# Nanobody variants against an S41 family peptidase

Target, an S41 family peptidase from Bacteroidota: MQPPITTLRSINIDWYRWSGDTSYKLLDGNIGYVTLEFIKKAEIPILKDLFKNTKGIIIDIRNYPSTFVPFLLGPYFVSSPTPFVKFTKFNIDNPGEFPFTDPLIIPKGETVYKGKLVVLINENSQSQSEYTTMAFKAGDCTTVLGSTTAGADGTVSYIYLPGGLLTRISGTGIYYPDGTQTQRVGIIPDVVVRPTIKGIEQGKDEVLEKAIEIIND

Starting nanobody, numbered sequentially rather than by an antibody scheme: DVQLVESGGGLVQPGGSLRLSCAASGRIYILDKMGWFRQAPGKEREFIGAILLGDGKTYYALSEKGRFTISRDNSKNTLYLQMNSLRPEDTAVYYCAARRVLIYRRGGKIDYWGQGTLVTVSS

Modelled complex:
Amino acid sequence: MQPPITTLRSINIDWYRWSGDTSYKLLDGNIGYVTLEFIKKAEIPILKDLFKNTKGIIIDIRNYPSTFVPFLLGPYFVSSPTPFVKFTKFNIDNPGEFPFTDPLIIPKGETVYKGKLVVLINENSQSQSEYTTMAFKAGDCTTVLGSTTAGADGTVSYIYLPGGLLTRISGTGIYYPDGTQTQRVGIIPDVVVRPTIKGIEQGKDEVLEKAIEIIND
Amino acid sequence: DVQLVESGGGLVQPGGSLRLSCAASGRIYILDKMGWFRQAPGKEREFIGAILLGDGKTYYALSEKGRFTISRDNSKNTLYLQMNSLRPEDTAVYYCAARRVLIYRRGGKIDYWGQGTLVTVSS
Repeated sequence: MQPPITTLRSINIDWYRWSGDTSYKLLDGNIGYVTLEFIKKAEIPILKDLFKNTKGIIIDIRNYPSTFVPFLLGPYFVSSPTPFVKFTKFNIDNPGEFPFTDPLIIPKGETVYKGKLVVLINENSQSQSEYTTMAFKAGDCTTVLGSTTAGADGTVSYIYLPGGLLTRISGTGIYYPDGTQTQRVGIIPDVVVRPTIKGIEQGKDEVLEKAIEIIND
Repeated sequence: DVQLVESGGGLVQPGGSLRLSCAASGRIYILDKMGWFRQAPGKEREFIGAILLGDGKTYYALSEKGRFTISRDNSKNTLYLQMNSLRPEDTAVYYCAARRVLIYRRGGKIDYWGQGTLVTVSS
């Protein structure tokens, strides 16, 4: 006799049981998914190994990343050292002049991912999320998908340099390597998809479904 | 959209075995979990087990006692339920179910149901 069958457990509650408590998973069709909302530094080598033979990876940045990953994950997606950002800085000797810095570079990693990368963004993607998206946009085969971000980057920001060095940037503009502004403009996706009211009511994640479609092209 | 079609039901003697199939068609790339349910006459629909489509891991209702096995073929369009040591109380309509991909780690609602296939266990 099953112990307390007389308990009031729902007969369907086991369907909702979870397989694990990680920031990443494999999707059907050999696609990797990771959300940066809860990503831990220790998970990064594990997810690289898990995803190494997938045909595509989806990085979800419709959030604020819990770990600063541009130099931990960015190198995995570039086949050569690739500029991703540059800044303007105040010139004390010539006030009113804001020359560009040299671009920061995503270095090539020891192993380079060969599949497609899709990065999910929306209006909740601010500051670190925008900077991180710029880093992944440097990748060889990156598609940025979703809706334009808030454009909050560039007022006061903490960034990690290669080697984990933390620095603070204030009073500067943040730009793509080609000089295109991101502050007050936001990150404009390569492919626009917005959730619909009907889709939300039906429990769909239309942005995620489009990402899977792009990878399965 | 996604369509699920069960097959393989029928009459089987107690102690026998039966394998149910669920053919999925349409936009199947949007699915991340499939499973089996059953509904005996006059009873509520009950969960049997599920498979996570990404890694192939299976799990079963806590009441399940190891007589049923869920598998998926290499084509990944067909889900199976292998039922062994069948008993009269296993008589039910068996349903295939599926869920869309979601960002939540928790289950999520069932988005798609098949029409069901009847299994009758009797002498």

All structures and binding outcomes here are computed predictions, not measurements.

## Trial 1: G54T

Following G54T, the complex shows greatly impaired predicted binding. In the starting design, which serves as the baseline, Gly54 of the binder's CDR2 grazes target Leu26, Leu27 and Asp28. With threonine there, the nanobody cannot be placed reliably. A branched side chain may not fit where the loop runs so close to the target. Gly54 stays.

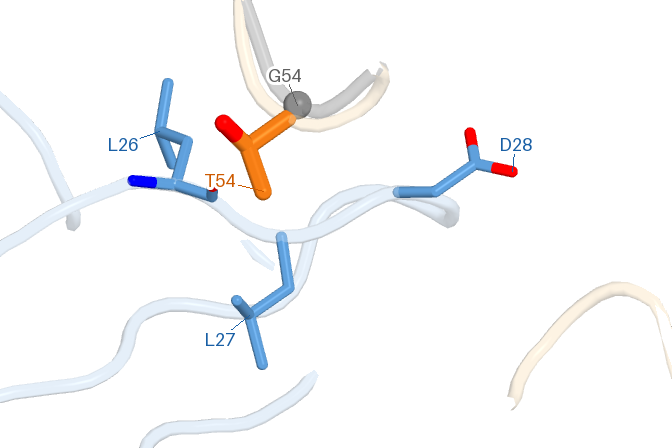
G54T overlaid on the baseline pose near target Leu26, Leu27 and Asp28, with the old side chain in gray, the new one in orange and target residues in blue. Each close-up shows one of several predicted models, with close polar atoms joined by dashes; the text follows the consensus of the predictions, so the two can differ.

## Trial 2: G108R

Once G108R is in the sequence, affinity is expected to be much lower. The backbone of Gly108, in CDR3, hydrogen-bonds to target Trp15, whereas the arginine variant has no dependable binding pose. The loop may need glycine's small size or backbone freedom at this point. The substitution is dropped.

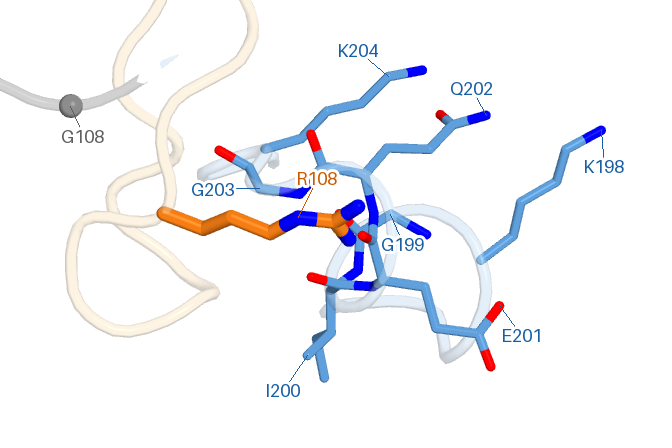
G108R overlaid on the baseline pose, beside the target stretch from Lys198 to Lys204.

## Trial 3: G107M

In the G107M variant, modelled binding is weaker than in the baseline. Gly107 of CDR3 only brushes target Tyr16, and the methionine variant's placement is uncertain. So faint a contact explains little, and the cost may instead come from crowding or a changed loop shape. Gly107 is retained.

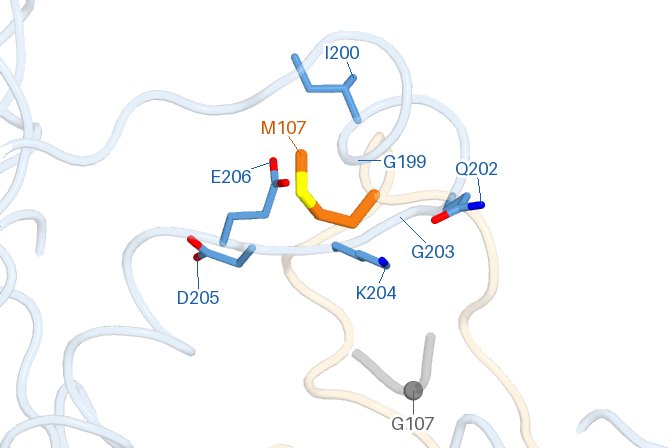
G107M overlaid on the baseline pose, near target Gln202, Gly203, Lys204 and Asp205.

## Trial 4: R99I

If R99I is applied to the binder, binding is predicted to go up. Arg99 of CDR3 lies against target Trp15 but holds its positive charge close to target Lys25. Isoleucine hardly reaches Trp15, so relief of that repulsion is a likelier explanation than better packing at this position.

The pose also shifts. Binder Leu102 meets target Gly203, while binder Phe47 leaves target Asp14 and binder Tyr59 and Tyr60 lose their contacts with target Arg17. R99I joins the baseline.

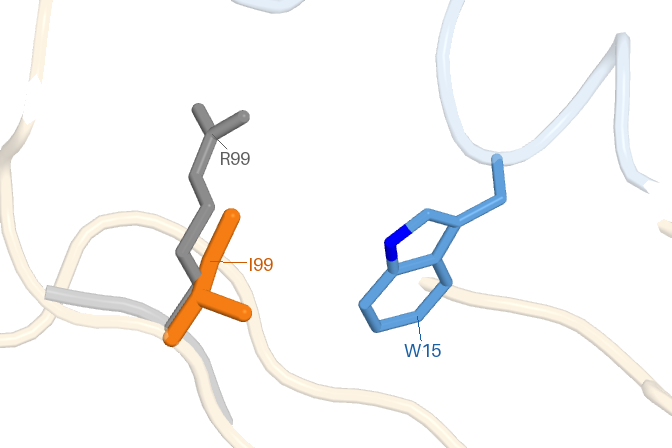
R99I beside target Trp15.

## Trial 5: D32Q/K33T

Predicted affinity for D32Q/K33T is severely compromised. In CDR1, Asp32 forms a salt bridge with target Lys25, and Lys33 rests on target Trp15 while hydrogen-bonding to its backbone. The variant yields no trustworthy pose. Glutamine lacks the charge for the bridge and threonine lacks lysine's reach, so either or both could be responsible. Neither is kept.

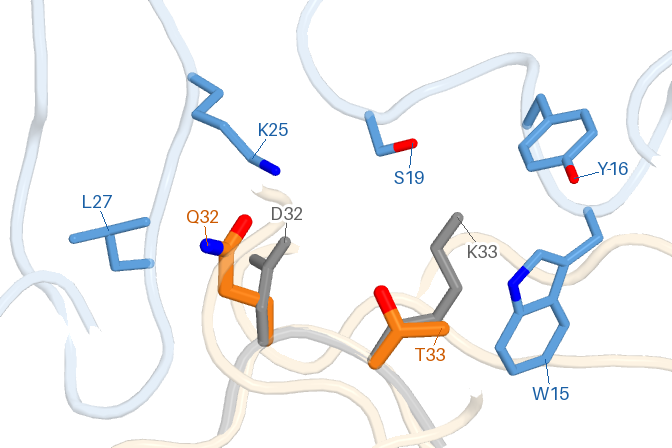
D32Q/K33T overlaid on the baseline pose, with target Trp15, Tyr16, Ser19, Lys25 and Leu27.

## Trial 6: A50G/Y59N

Following A50G/Y59N, computed binding is essentially unchanged. Both CDR2 residues pack against target Trp15 in the baseline, and Tyr59 also meets target Asp14. Gly50 makes no lasting contact, Asn59 only skims Trp15, and binder Leu102 comes away from target Gly203. This part of the packing around the tryptophan appears dispensable, but trimming it gains nothing, and the baseline stands.

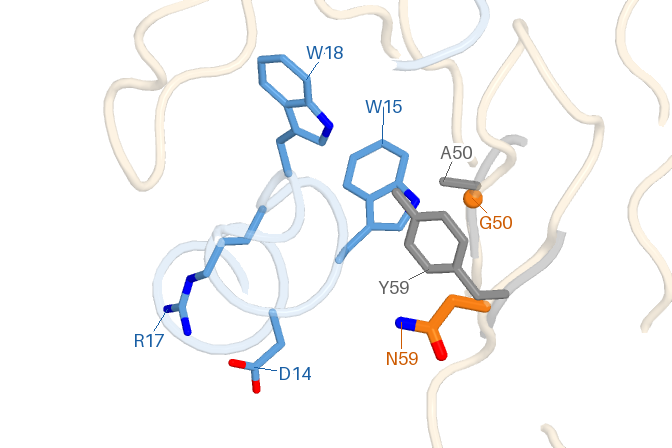
A50G/Y59N with target Asp14, Trp15, Arg17 and Trp18.

## Trial 7: L52E

With L52E in the sequence, predicted affinity is higher. Leu52 of CDR2 has no consistent partner on the target, whereas glutamate forms a salt bridge with target Lys25. The added attraction probably accounts for the gain, and it agrees with trial 4, where removing a positive charge near the same lysine helps. L52E is carried forward alongside R99I.

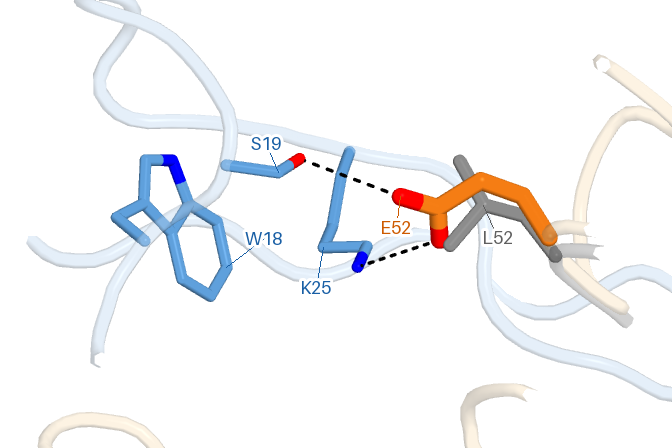
L52E with target Trp18, Ser19 and Lys25.

## Trial 8: I99N/I103G

The I99N/I103G variant is predicted to hold the target more strongly than the baseline does. In CDR3, Asn99 packs against target Trp15, as Ile99 does in the current baseline. Position 103 exchanges side-chain packing on target Tyr33 for a backbone hydrogen bond to target Asp205.

The nanobody shifts: its Phe47 regains target Asp14, its Tyr59 hydrogen-bonds to the Trp15 backbone, and its Arg105 meets target Phe38. Binder Tyr29 leaves target Ile212, and the Glu52 salt bridge to target Lys25 is lost. Glycine may let the loop settle differently, but neither substitution is tested alone. Both enter the baseline.

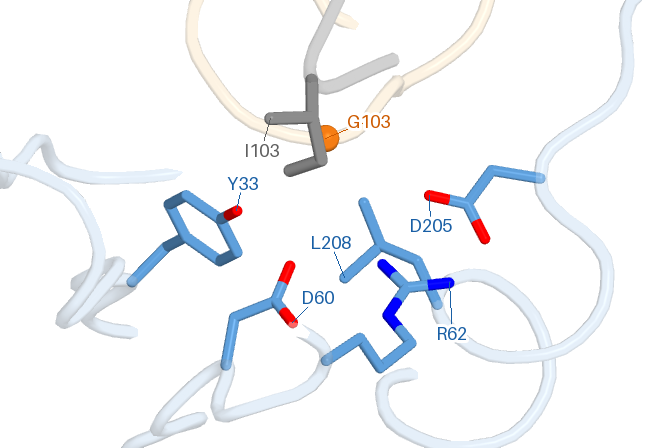
I103G with target Tyr33, Asp60, Arg62, Asp205 and Leu208.

## Trial 9: I30P/Y104F

If I30P/Y104F is applied, binding is expected to fall sharply. In CDR1, Ile30 lies against target Glu209, while Pro30 contacts target Ile212 instead. In CDR3, Phe104 keeps much of the tyrosine's packing and its backbone hydrogen bond to target Tyr33. It gains contact with target Lys25 but loses Thr35, Phe38 and the hydrogen bond to the Thr22 backbone.

Binder Arg27 also moves away from the like charge of target Lys204. Proline may distort CDR1, though this pair alone cannot separate the two effects. Both substitutions are dropped.

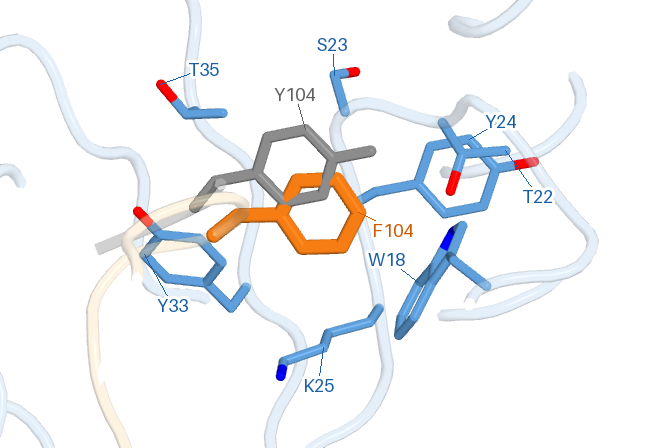
Y104F with target Thr22, Ser23, Lys25, Tyr33 and Thr35.

## Trial 10: R100D

For R100D, modelled affinity is heavily compromised. Arg100 of CDR3 hydrogen-bonds to the backbone of target Gln202 and lies along Lys204. Aspartate gives up both contacts and puts a negative charge near target Glu209, a plausible source of the penalty. Binder Gly103 also loses its bond to target Asp205.

Gains elsewhere do not compensate, although binder Tyr29, Glu52 and Asn99 add interactions with target Ile212, Lys25 and Trp15, respectively. Arg100 stays.

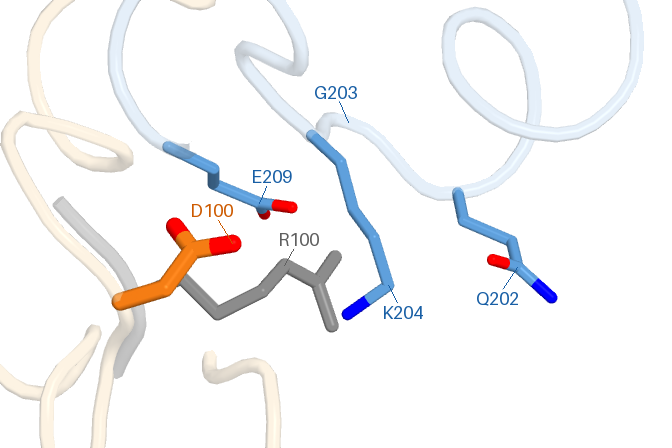
R100D with target Gln202, Gly203, Lys204 and Glu209.

## Trial 11: Y104N

Following Y104N, the complex shows about the same predicted binding. Binder Tyr104 spreads across target Thr22, Ser23, Tyr33, Thr35 and Phe38. Asparagine loses this packing, keeps the backbone bond to Tyr33 and adds a hydrogen bond to target Glu37. Framework Arg45 parts from target Pro3.

The new polar contact may offset the missing ring, or the ring may contribute less than its footprint suggests. The baseline keeps Tyr104.

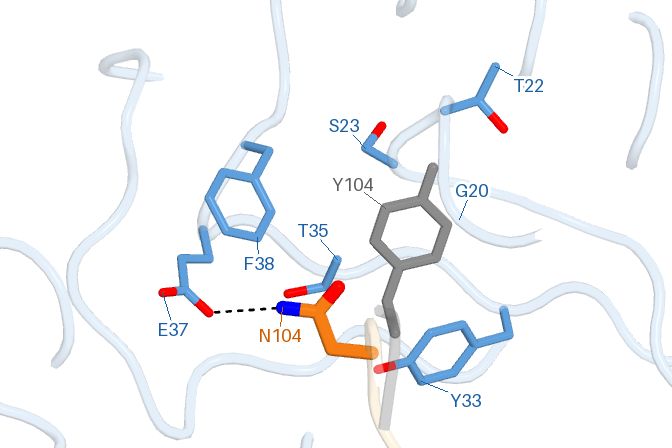
Y104N with target Thr22, Ser23, Tyr33, Thr35, Glu37 and Phe38.

## Trial 12: R100T/Y104L

Once R100T/Y104L is in the sequence, expected affinity is little changed. Thr100 still touches target Lys204 but lacks arginine's bond to Gln202. Leu104 sits against target Ser23, Lys25, Tyr33 and Thr35 without tyrosine's hydrogen bonds. The backbone of binder Gly103 switches from target Asp205 to Lys25, and binder Tyr112 bonds to target Lys204 as binder Arg27 moves away from it.

Tolerance of a neutral residue at 100, at least in this pair, suggests that R100D suffers mainly from its negative charge. The pair is not adopted.

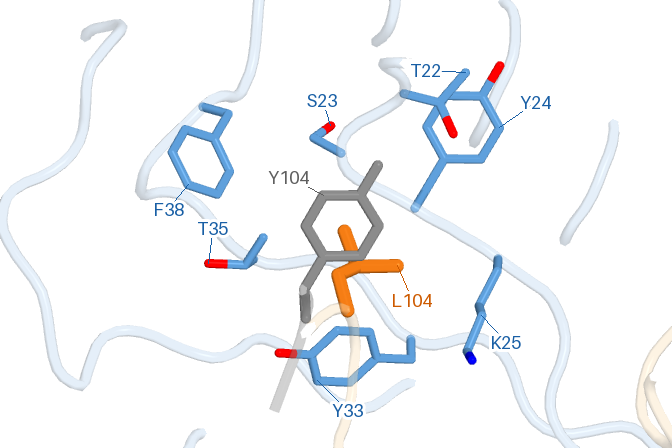
Y104L with target Ser23, Lys25, Tyr33, Thr35 and Phe38.

## Trial 13: R105I/R106W

In the R105I/R106W variant, computed binding is about as strong as in the baseline. In CDR3, position 105 loses its packing on target Phe38. Trp106 touches target Ser19 and removes a positive charge from beside target Arg62.

Binder Glu52 and Gly108 regain their bonds to target Lys25 and Trp15, respectively, while binder Phe37 leaves target Ile11 and binder Ala97 leaves Trp15. Gains and losses may simply cancel, and the baseline is retained.

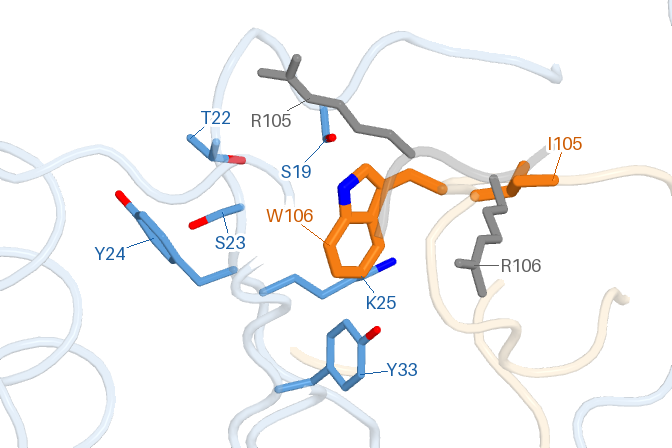
R105I/R106W, with the earlier binder overlaid on the new pose, near target Ser19, Thr22, Lys25 and Tyr33.

## Trial 14: V101I

If V101I is applied to the binder, predicted binding goes down. Val101 of CDR3 sits in a hydrophobic patch formed by target Leu27, Leu208 and Ile212. Isoleucine keeps the two leucines but loses Ile212. A larger residue covering less of the patch suggests that shape matters more here than extra hydrophobic surface. Val101 stays.

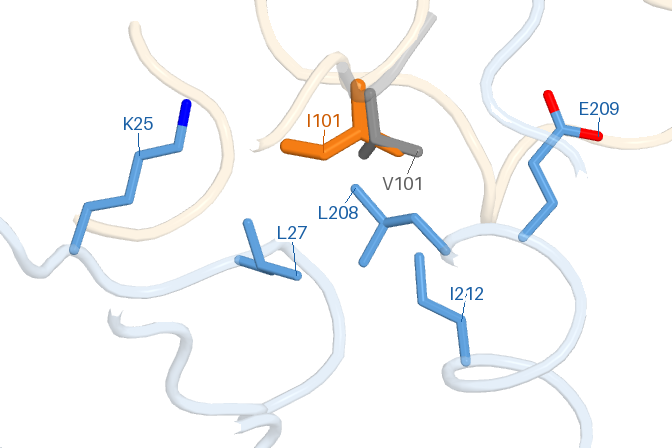
V101I with target Leu27, Leu208 and Ile212.

## Trial 15: L53D

Expected affinity for L53D is badly compromised. Leu53 of CDR2 rests against target Asp28, and the aspartate variant cannot be positioned with confidence. A likely reason is that it replaces a packing side chain with a negative charge facing another carboxylate. The substitution is discarded.

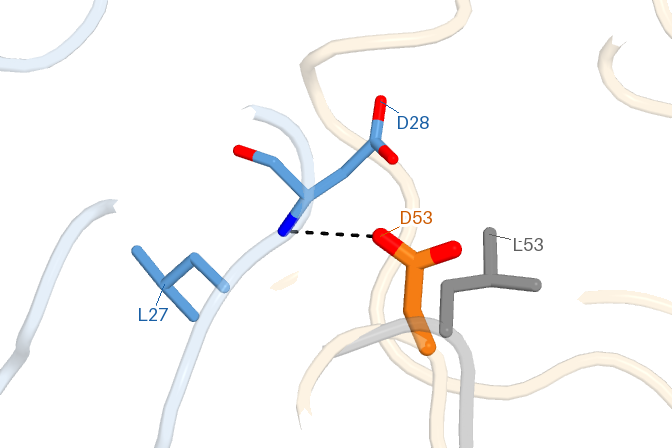
L53D with target Leu27 and Asp28.

## Trial 16: G54S

Following G54S, modelled binding is greatly impaired. Where binder Gly54 makes only glancing contact, serine packs against target Leu26 and Leu27 and hydrogen-bonds to the Leu26 backbone. However, binder Asp32 loses its salt bridge to target Lys25. Together with G54T, this suggests that even a small side chain here disturbs how the nanobody sits. Gly54 is kept.

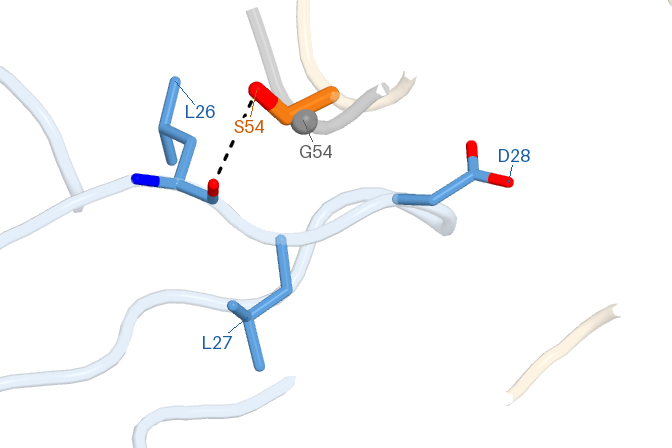
G54S with target Leu26, Leu27 and Asp28.

## Trial 17: Y104R

With Y104R in the sequence, predicted affinity is roughly unchanged. Arginine trades the tyrosine's packing and hydrogen bonds for a salt bridge with target Glu37. Binder Arg45 and Arg105 lose touch with target Pro3 and Phe38, respectively.

Position 104 thus accepts very different side chains, which makes proline the likelier cause of the loss with I30P/Y104F. The baseline does not change.

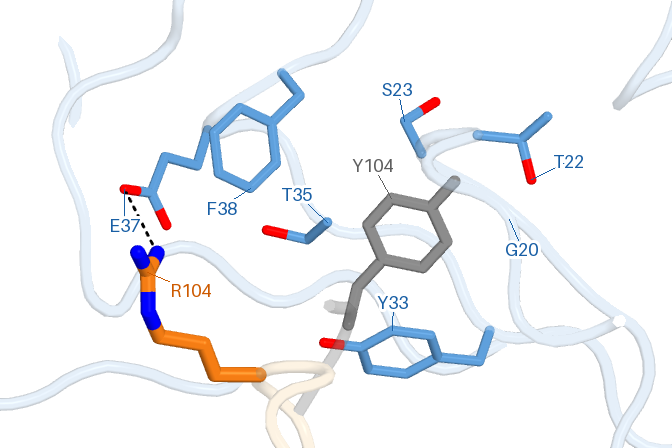
Y104R with target Thr22, Tyr33, Thr35, Glu37 and Phe38.

## Trial 18: R105G

The R105G variant is predicted to bind about as strongly as the baseline. Binder Arg105 lies against target Phe38, while glycine merely grazes target Trp18. Binder Arg100 gains a salt bridge with target Glu209, and binder Arg45 leaves target Pro3. As in trial 13, the side chain at 105 seems to contribute little. R105G is not carried forward.

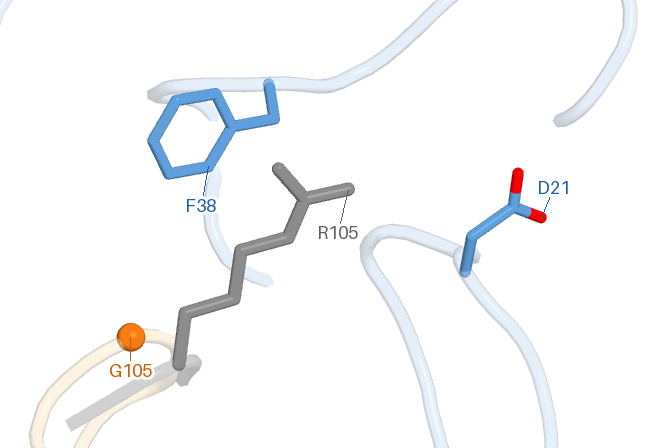
R105G with target Asp21 and Phe38.

## The best design

The best design is the trial 8 variant, which differs from the start by L52E/R99N/I103G and is predicted to bind far better, with a confidently modelled interface.

Final sequence: DVQLVESGGGLVQPGGSLRLSCAASGRIYILDKMGWFRQAPGKEREFIGAIELGDGKTYYALSEKGRFTISRDNSKNTLYLQMNSLRPEDTAVYYCAANRVLGYRRGGKIDYWGQGTLVTVSS

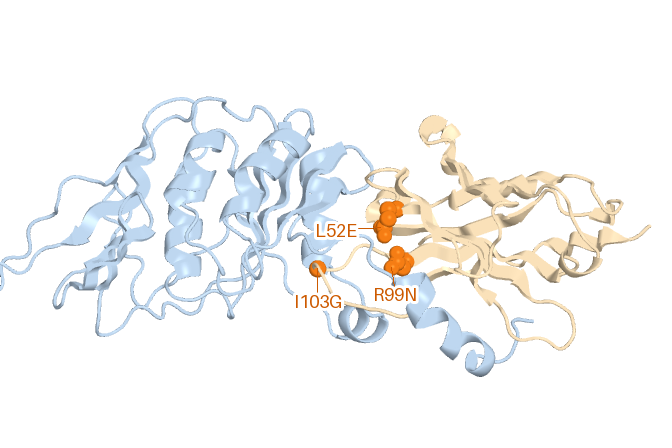
The whole final complex, with the target in pale blue, the binder in pale orange and the side chains that differ from the start as orange spheres.

## What this target wants from a binder

The predictions favor a binder that surrounds target Trp15 with aromatic and aliphatic groups, here including Lys33, Phe37, Phe47 and Ile110. Near target Lys25, they favor acidic residues at binder positions 32 and 52 and a neutral one at 99, although the Glu52 salt bridge is absent from the final pose. Binder Val101 suits the hydrophobic patch at target Leu27, Leu208 and Ile212, and binder Leu53 suits the contact with target Asp28.

Glycine is preferred to the replacements tried at binder positions 54, 107 and 108, and Gly103 is favored together with Asn99. Binder Ile30 and the Asp32/Lys33 pair are worth keeping, though that evidence comes from double substitutions. Positions 104 and 105 tolerate varied side chains, as do 50, 59 and 106 for the paired changes tried.

The predictions argue against a positive charge at binder position 99, a negative charge at 53 or 100, extra bulk at 54, 101, 107 or 108, and probably proline at 30.